# Side-chain replacements in a minibinder against GpW protein

Our target is GpW protein: MQTTDELLAEARTAYHRLQIGESAVEVRDSDGSSIRYTAANANMLVRYIKSLEAALEHRIGGPSSIIRFQTSKGLDR

Our starting binder is: SNNDDKIIITEKFILSKDENGNPVYEFILTIRIGGRIVKYIFTEPVDEPADEVKAIYQFIAKGLARAAQ

In silico complex, binder last:
């Protein structure tokens, strides 16, 4: 089972490849499924990265939590 | 069971509206681990077809579910 750190490292590497000019990157799951990211949906890969970062921050045996990710516009360019 | 960590995952993908009345997708991931609940709520502008956005969030949900274990 991949750790959250391993998932995050793979996602960050994929995002870097997009930033340096690859037209598309694939991010794979251990079950064989994958998502193809391009410049058109790169914000969704950023969303994945940020969600994994949040998971690392809230990875505790403590009480329940609610984590919200909202993009009401282009938060910024 | 022998080390079973019961995990119950619920996913909900709906079309909703933001505070300005603009349409948005809302993806809600609830992960129950024993007596704890971790809930992720994603709101995304309607810029892409629903099935494409849903597939991406379902992929994200799998990664988050693994991270919760």
């Amino acid at each position: 089972m991949q750790t959250t750190d391993e998932l995050l490292a793979e996602a960050r590497t994929a995002y870097h490849r997009l930033q340096i000019g690859e037209s598309a990157v694939e991010v794979r799951d251990s079950d064989g499924s994958s998502i193809r990211y391009t410049a058109a949906n790169a914000n969704m890969l950023v969303r994945y990265i940020k969600s994994l970062e949040a998971a690392l921050e809230h990875r505790i045996g403590g009480p329940s939590s609610i984590i919200r990710f909202q993009t009401s516009k282009g938060l910024d360019r | 069971s022998n080390n079973d960590d019961k995990i119950i995952i619920t996913e909900k993908f709906i079309l909703s509206k933001d505070e300005n009345g603009n349409p948005v997708y809302e993806f809600i991931l609830t992960i129950r681990i024993g007596g704890r609940i971790v809930k992720y709520i994603f709101t995304e502008p309607v810029d892409e077809p629903a099935d494409e956005v849903k597939a991406i969030y379902q992929f994200i949900a799998k990664g988050l579910a693994r991270a919760a274990q």

Every structure and binding outcome here is a computational prediction, and none has been measured.

## Design 1: Y40->F + P45->K

Y40->F + P45->K is predicted to reduce affinity relative to the starting binder, our first incumbent. Y40, on the binder's third strand, lies against target I67 and F69, while loop residue P45 touches target T71. The replacements remove a hydroxyl and free a constrained backbone, but the variant has no reliable pose to tell us which matters. We keep the incumbent.

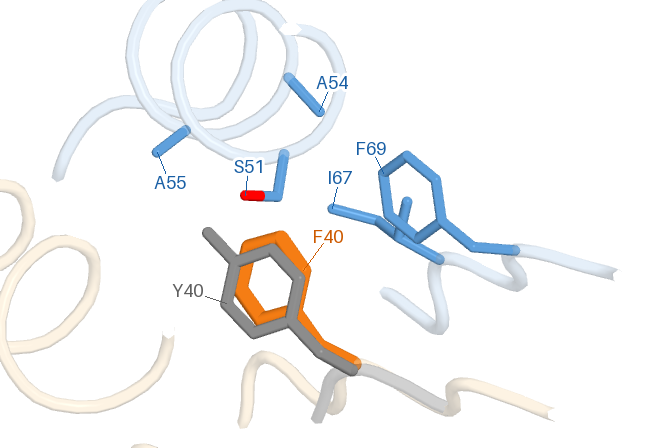
Y40->F near target I67 and F69, with the old side chain gray, the new one orange and target residues blue. The close-ups each come from a single predicted structure, whose polar contacts are dashed; the text follows the consensus of the predictions, so the two can differ.

## Design 2: Y57->D + A67->N

With Y57->D + A67->N, the binder ends up binding far worse in the prediction. On the binder's helix, Y57 rests on target M44 and hydrogen-bonds to target R47, and A67 meets target T4. Aspartate probably cannot match the ring's reach or nonpolar surface, though without a trustworthy pose we cannot clear the asparagine either. Both are dropped.

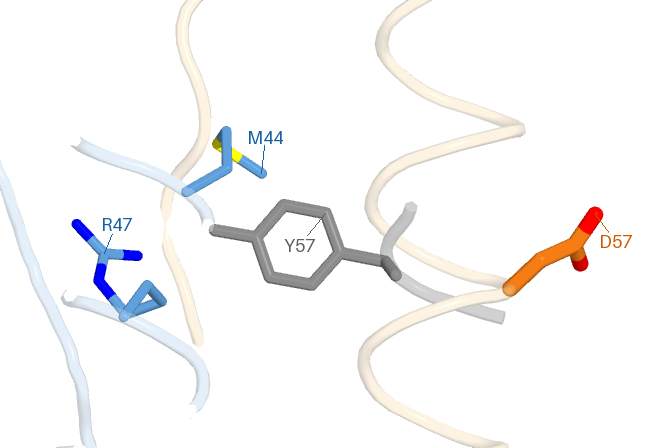
Y57->D, laid onto the incumbent's pose, beside target M44 and R47.

## Design 3: P45->K + R66->K

The computed consequence of P45->K + R66->K is strengthened binding. Binder K45 still touches target T71, and K66, on the helix, keeps arginine's salt bridge to target D29 and hydrogen bond to target S30. Elsewhere, binder R36 gains a hydrogen bond to the backbone of target G62. The contacts at the edited positions do not explain the gain. This pair becomes the incumbent.

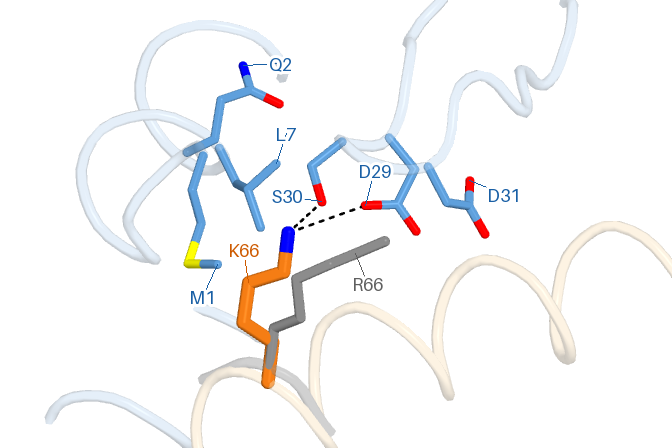
R66->K with target D29, S30 and D31.

## Design 4: I56->L + Q69->E

Following I56->L + Q69->E, we expect the binder to hold the target far less tightly. Helix residue I56 nestles against target I35, Y37 and M44, whereas the binder's terminal Q69 only grazes target R59. Leucine branches differently and may fit that hydrophobic patch poorly, but the variant cannot be placed reliably, and the added charge could contribute. The incumbent stays.

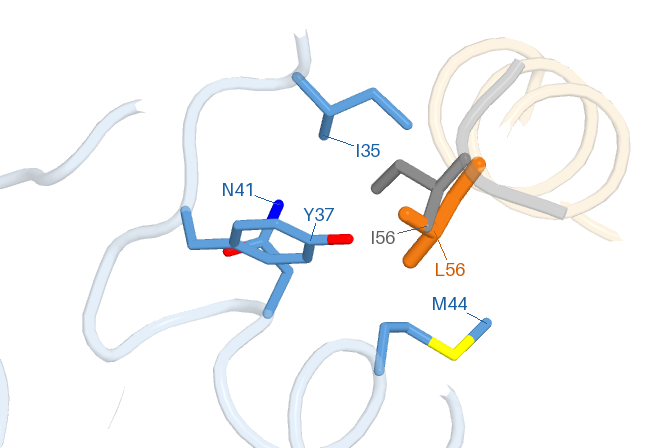
I56->L among target I35, Y37, N41 and M44.

## Design 5: E48->K + F59->I

The modeling suggests that E48->K + F59->I greatly loosens binding. E48, in a binder loop, touches target A40. F59, on the helix, spreads its ring across target V27, R28, D29, S34, I35 and Y48. No dependable pose emerges. We might suspect the lost ring, but this pair alone cannot separate it from the charge reversal. We stay with the incumbent.

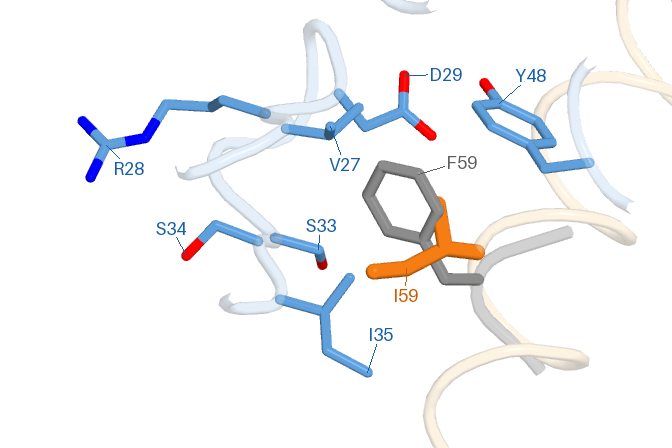
F59->I with target V27, D29, I35 and Y48.

## Design 6: E48->K

With E48->K alone, the predicted interaction gains a great deal of strength over the incumbent. This loop residue's contact shifts from target A40 to N41. No new salt bridge appears, so the reason is uncertain, though lysine's longer, positive side chain may suit this surface better. We carry K48 forward. Notice that design 5 differs from this one only by F59->I, which pins its loss on that replacement.

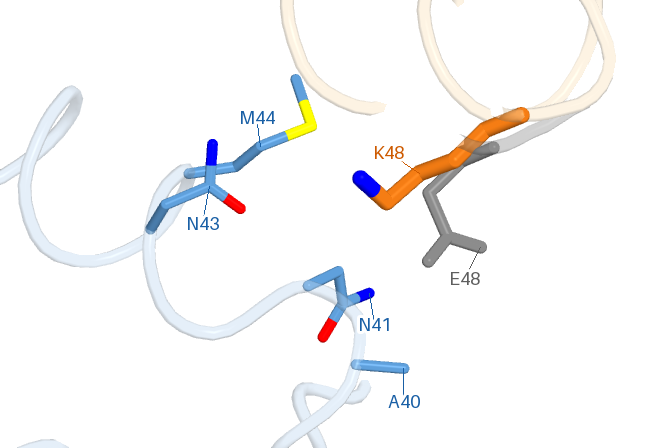
E48->K beside target A40, N41, N43 and M44.

## Design 7: F59->P

F59->P is modeled as a strongly affinity-reducing change. It removes the ring that spans target V27, I35, Y48 and their neighbors, and no convincing complex remains. Proline may also distort the binder's helix, but since isoleucine fares badly too, the likely common cause is the missing aromatic surface. We retain F59.

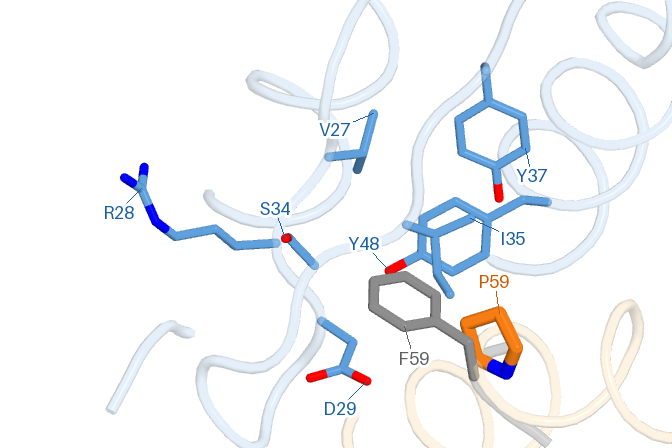
F59->P with target V27, I35, Y37 and Y48.

## Design 8: I41->W + F42->T

As for I41->W + F42->T, predicted binding ends up far worse. Binder I41 pairs its backbone with target I67 and F69, strand to strand, while its side chain meets target I66 and R68. Binder F42 leans on target S51 and F69. Tryptophan may crowd the pairing, or threonine may leave a gap, but the pose is too uncertain to say. Neither is kept.

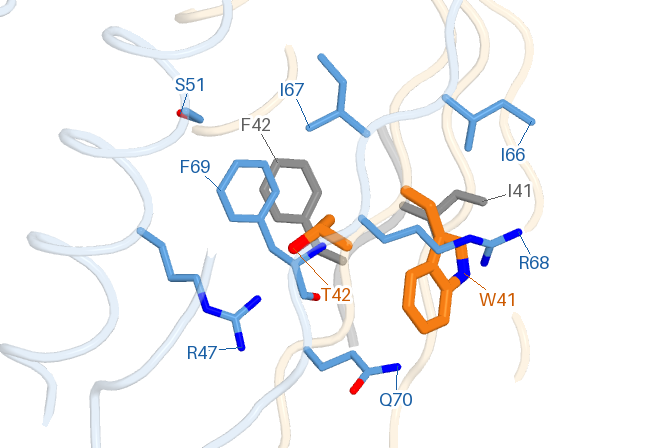
I41->W + F42->T, laid onto the incumbent's pose, with target S51 and I66 through Q70.

## Design 9: I41->D + F59->V

The predicted result of I41->D + F59->V is greatly weakened binding, with no settled pose. Aspartate, a poor strand former, puts charge where isoleucine lies against target I66 and R68. Valine offers much less surface than phenylalanine to target V27, I35 and Y48. That fits the other replacements of F59, although either change could be responsible here. The incumbent stands.

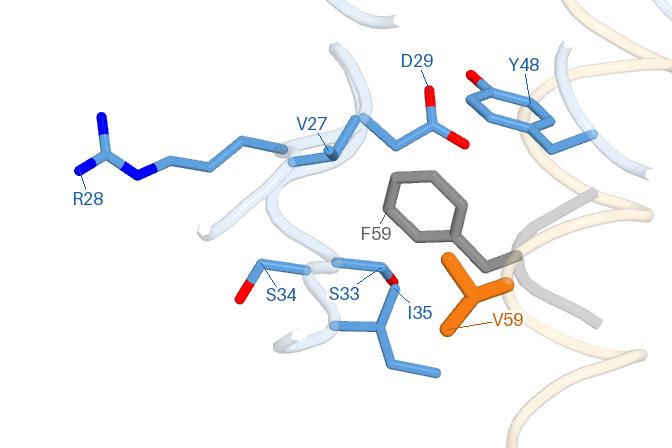
F59->V among target V27, D29, I35 and Y48.

## Design 10: I60->Y + A67->G

After I60->Y + A67->G, the binder is expected to bind far less tightly. Y60 keeps isoleucine's contact with target Y48, reaches target R47 and hydrogen-bonds to the backbone of target M44. G67 merely brushes target T4 and R59, where alanine sits against T4. Added contacts, then, need not help. Tyrosine's bulk may strain the fit, or glycine may destabilize the helix. We discard both.

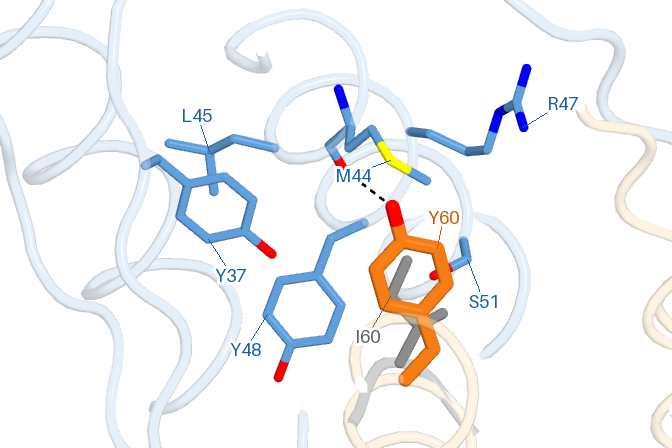
I60->Y beside target M44, R47 and Y48.

## Design 11: R36->Y + E44->N

Against the incumbent, R36->Y + E44->N sharply loosens modeled binding. These positions sit at opposite ends of the binder's third strand. R36 touches target P63, while E44 forms a salt bridge with target R47, hydrogen-bonds to N43 and contacts M44. Neutral asparagine cannot keep that bridge, a plausible cost, but we have no credible pose and neither replacement on its own. Both are set aside.

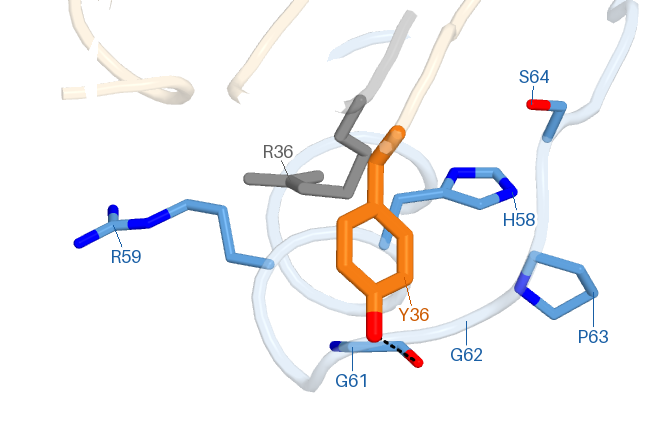
R36->Y near target G62, P63 and S64.

## Design 12: F42->Y + K66->Y

With F42->Y + K66->Y, the computed interaction loses strength. Y42 keeps the contact with target F69, touches R47 and now hydrogen-bonds to S51. Y66 gives up lysine's salt bridge to target D29 and hydrogen bond to S30, instead lying against target Q2, L7 and S30 and bonding to Q2's backbone. Binder I60 also reaches target R47. These trades do not single out a cause, and the incumbent remains.

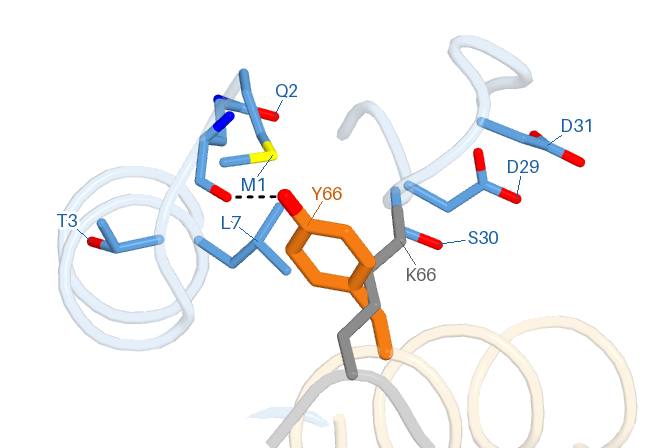
K66->Y with target Q2, L7, D29 and S30.

## Design 13: R36->K + I56->M

R36->K + I56->M lowers predicted affinity. K36 still touches target P63, and M56 adds target N41 to the existing I35 and M44 contacts. Further along the helix, binder I60 gains target R47, while binder K66 loses its bonds to target D29 and S30. Perhaps the longer methionine nudges the helix, though its effect is not isolated. We keep neither.

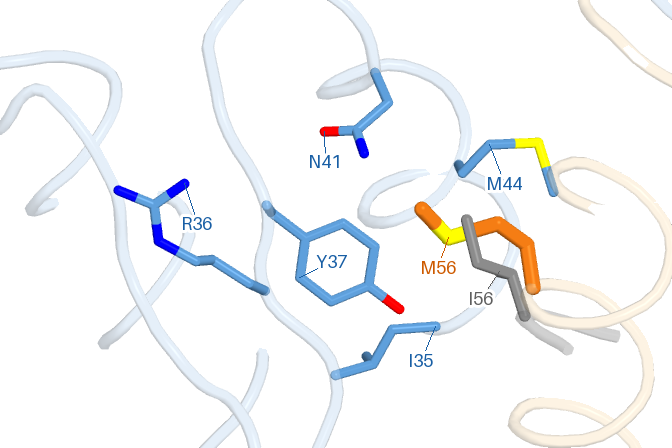
I56->M among target I35, Y37, N41 and M44.

## Design 14: I37->E + L64->V

With I37->E + L64->V, the binder is predicted to bind about as well as before. Strand position 37 holds target S64 and S65 through its backbone, which probably explains why glutamate can serve. On the helix, the smaller V64 still meets target S51, and binder Y57 and I60 gain packing against target R47. With no clear advantage, the incumbent stays.

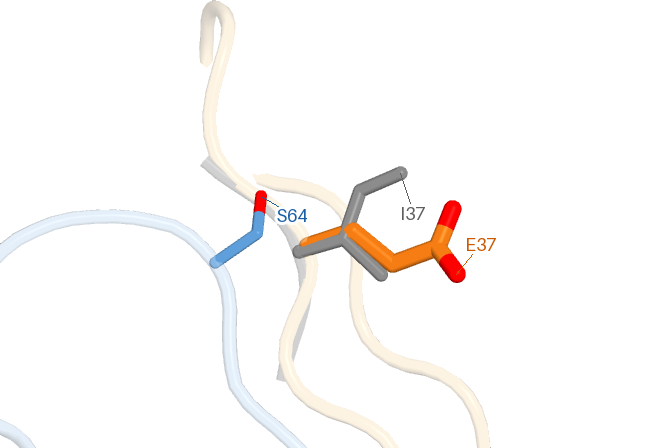
I37->E beside target S64.

## Design 15: F42->N

The expected consequence of F42->N is severely weakened binding. The incumbent's ring sits against target S51 and F69, and the variant finds no well-defined pose. Small, polar asparagine probably cannot replace that packing. Consistent with this, the pair containing T42 loses heavily, while the pair containing aromatic Y42 loses less. We retain F42.

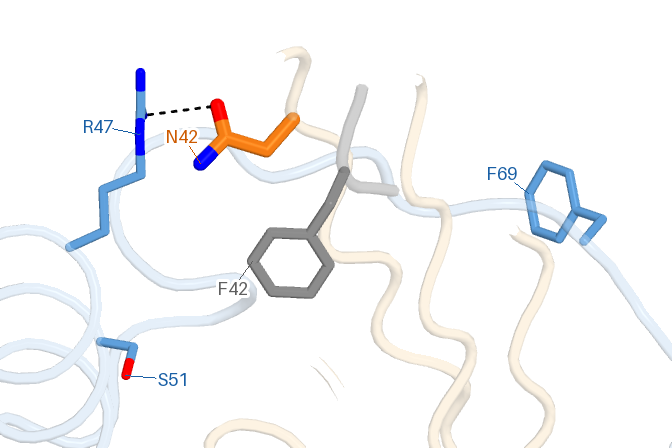
F42->N with target R47, S51 and F69.

## Design 16: K45->P + K66->L

Following K45->P + K66->L, the binder is predicted to bind more tightly. Proline keeps the packing against target T71 but loses lysine's backbone hydrogen bond to it. L66 gives up the polar bonds to target D29 and S30 and only skims target Q2, T4 and L7. The contacts do not explain the gain, although proline might stiffen the loop and leucine might stabilize the helix. Both are carried forward.

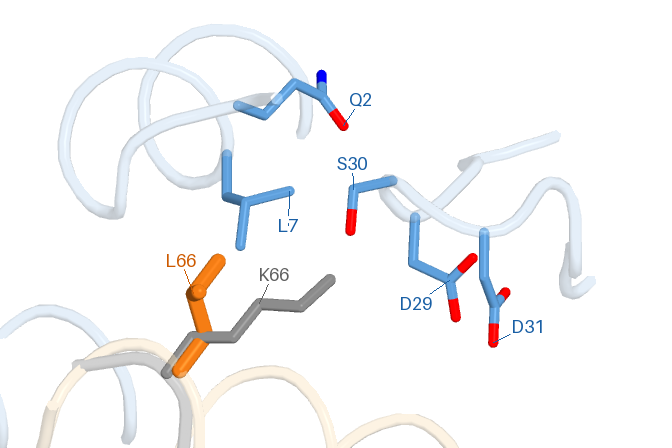
K66->L near target Q2, L7, D29 and S30.

## E48->K + R66->L, and what GpW asks of a binder

Design 16 is the overall best: SNNDDKIIITEKFILSKDENGNPVYEFILTIRIGGRIVKYIFTEPVDKPADEVKAIYQFIAKGLALAAQ

With proline back at position 45, it differs from the start only by E48->K + R66->L, and its predicted binding is far stronger.

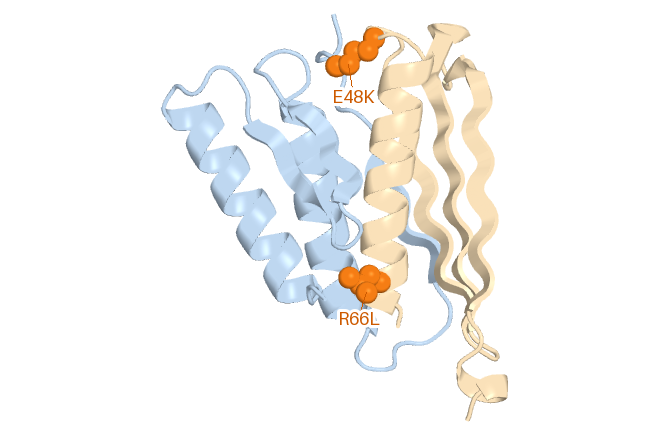
The whole final complex, with the target pale blue, the binder pale orange and the E48->K + R66->L side chains as orange spheres.

The predictions favor a binder that offers GpW both a strand and a helix. Along the strand, binder positions 37, 39, 41 and 43 pair their backbones with the target between S65 and T71. The favored side chains are isoleucine at 41, an aromatic ring at 42, and glutamate at 44 facing target R47. In the following loop, lysine at 48 is clearly preferred to glutamate.

On the helix, the predictions favor phenylalanine at 59 against target V27, I35 and Y48, supported by binder I56, Y57, I60 and A67. Binder K62 forms salt bridges with target D29 and D31, though it is never varied. Position 66 can do without its salt bridge, and E37 and V64 are tolerated together.

The evidence is firmest at binder positions 42, 48 and 59, where single replacements isolate the effect. Paired replacements also caution against reshaping I56, enlarging I60, or putting bulk or negative charge at 41. Above all, the predictions argue against trading the rings at 42 and 59 for smaller side chains.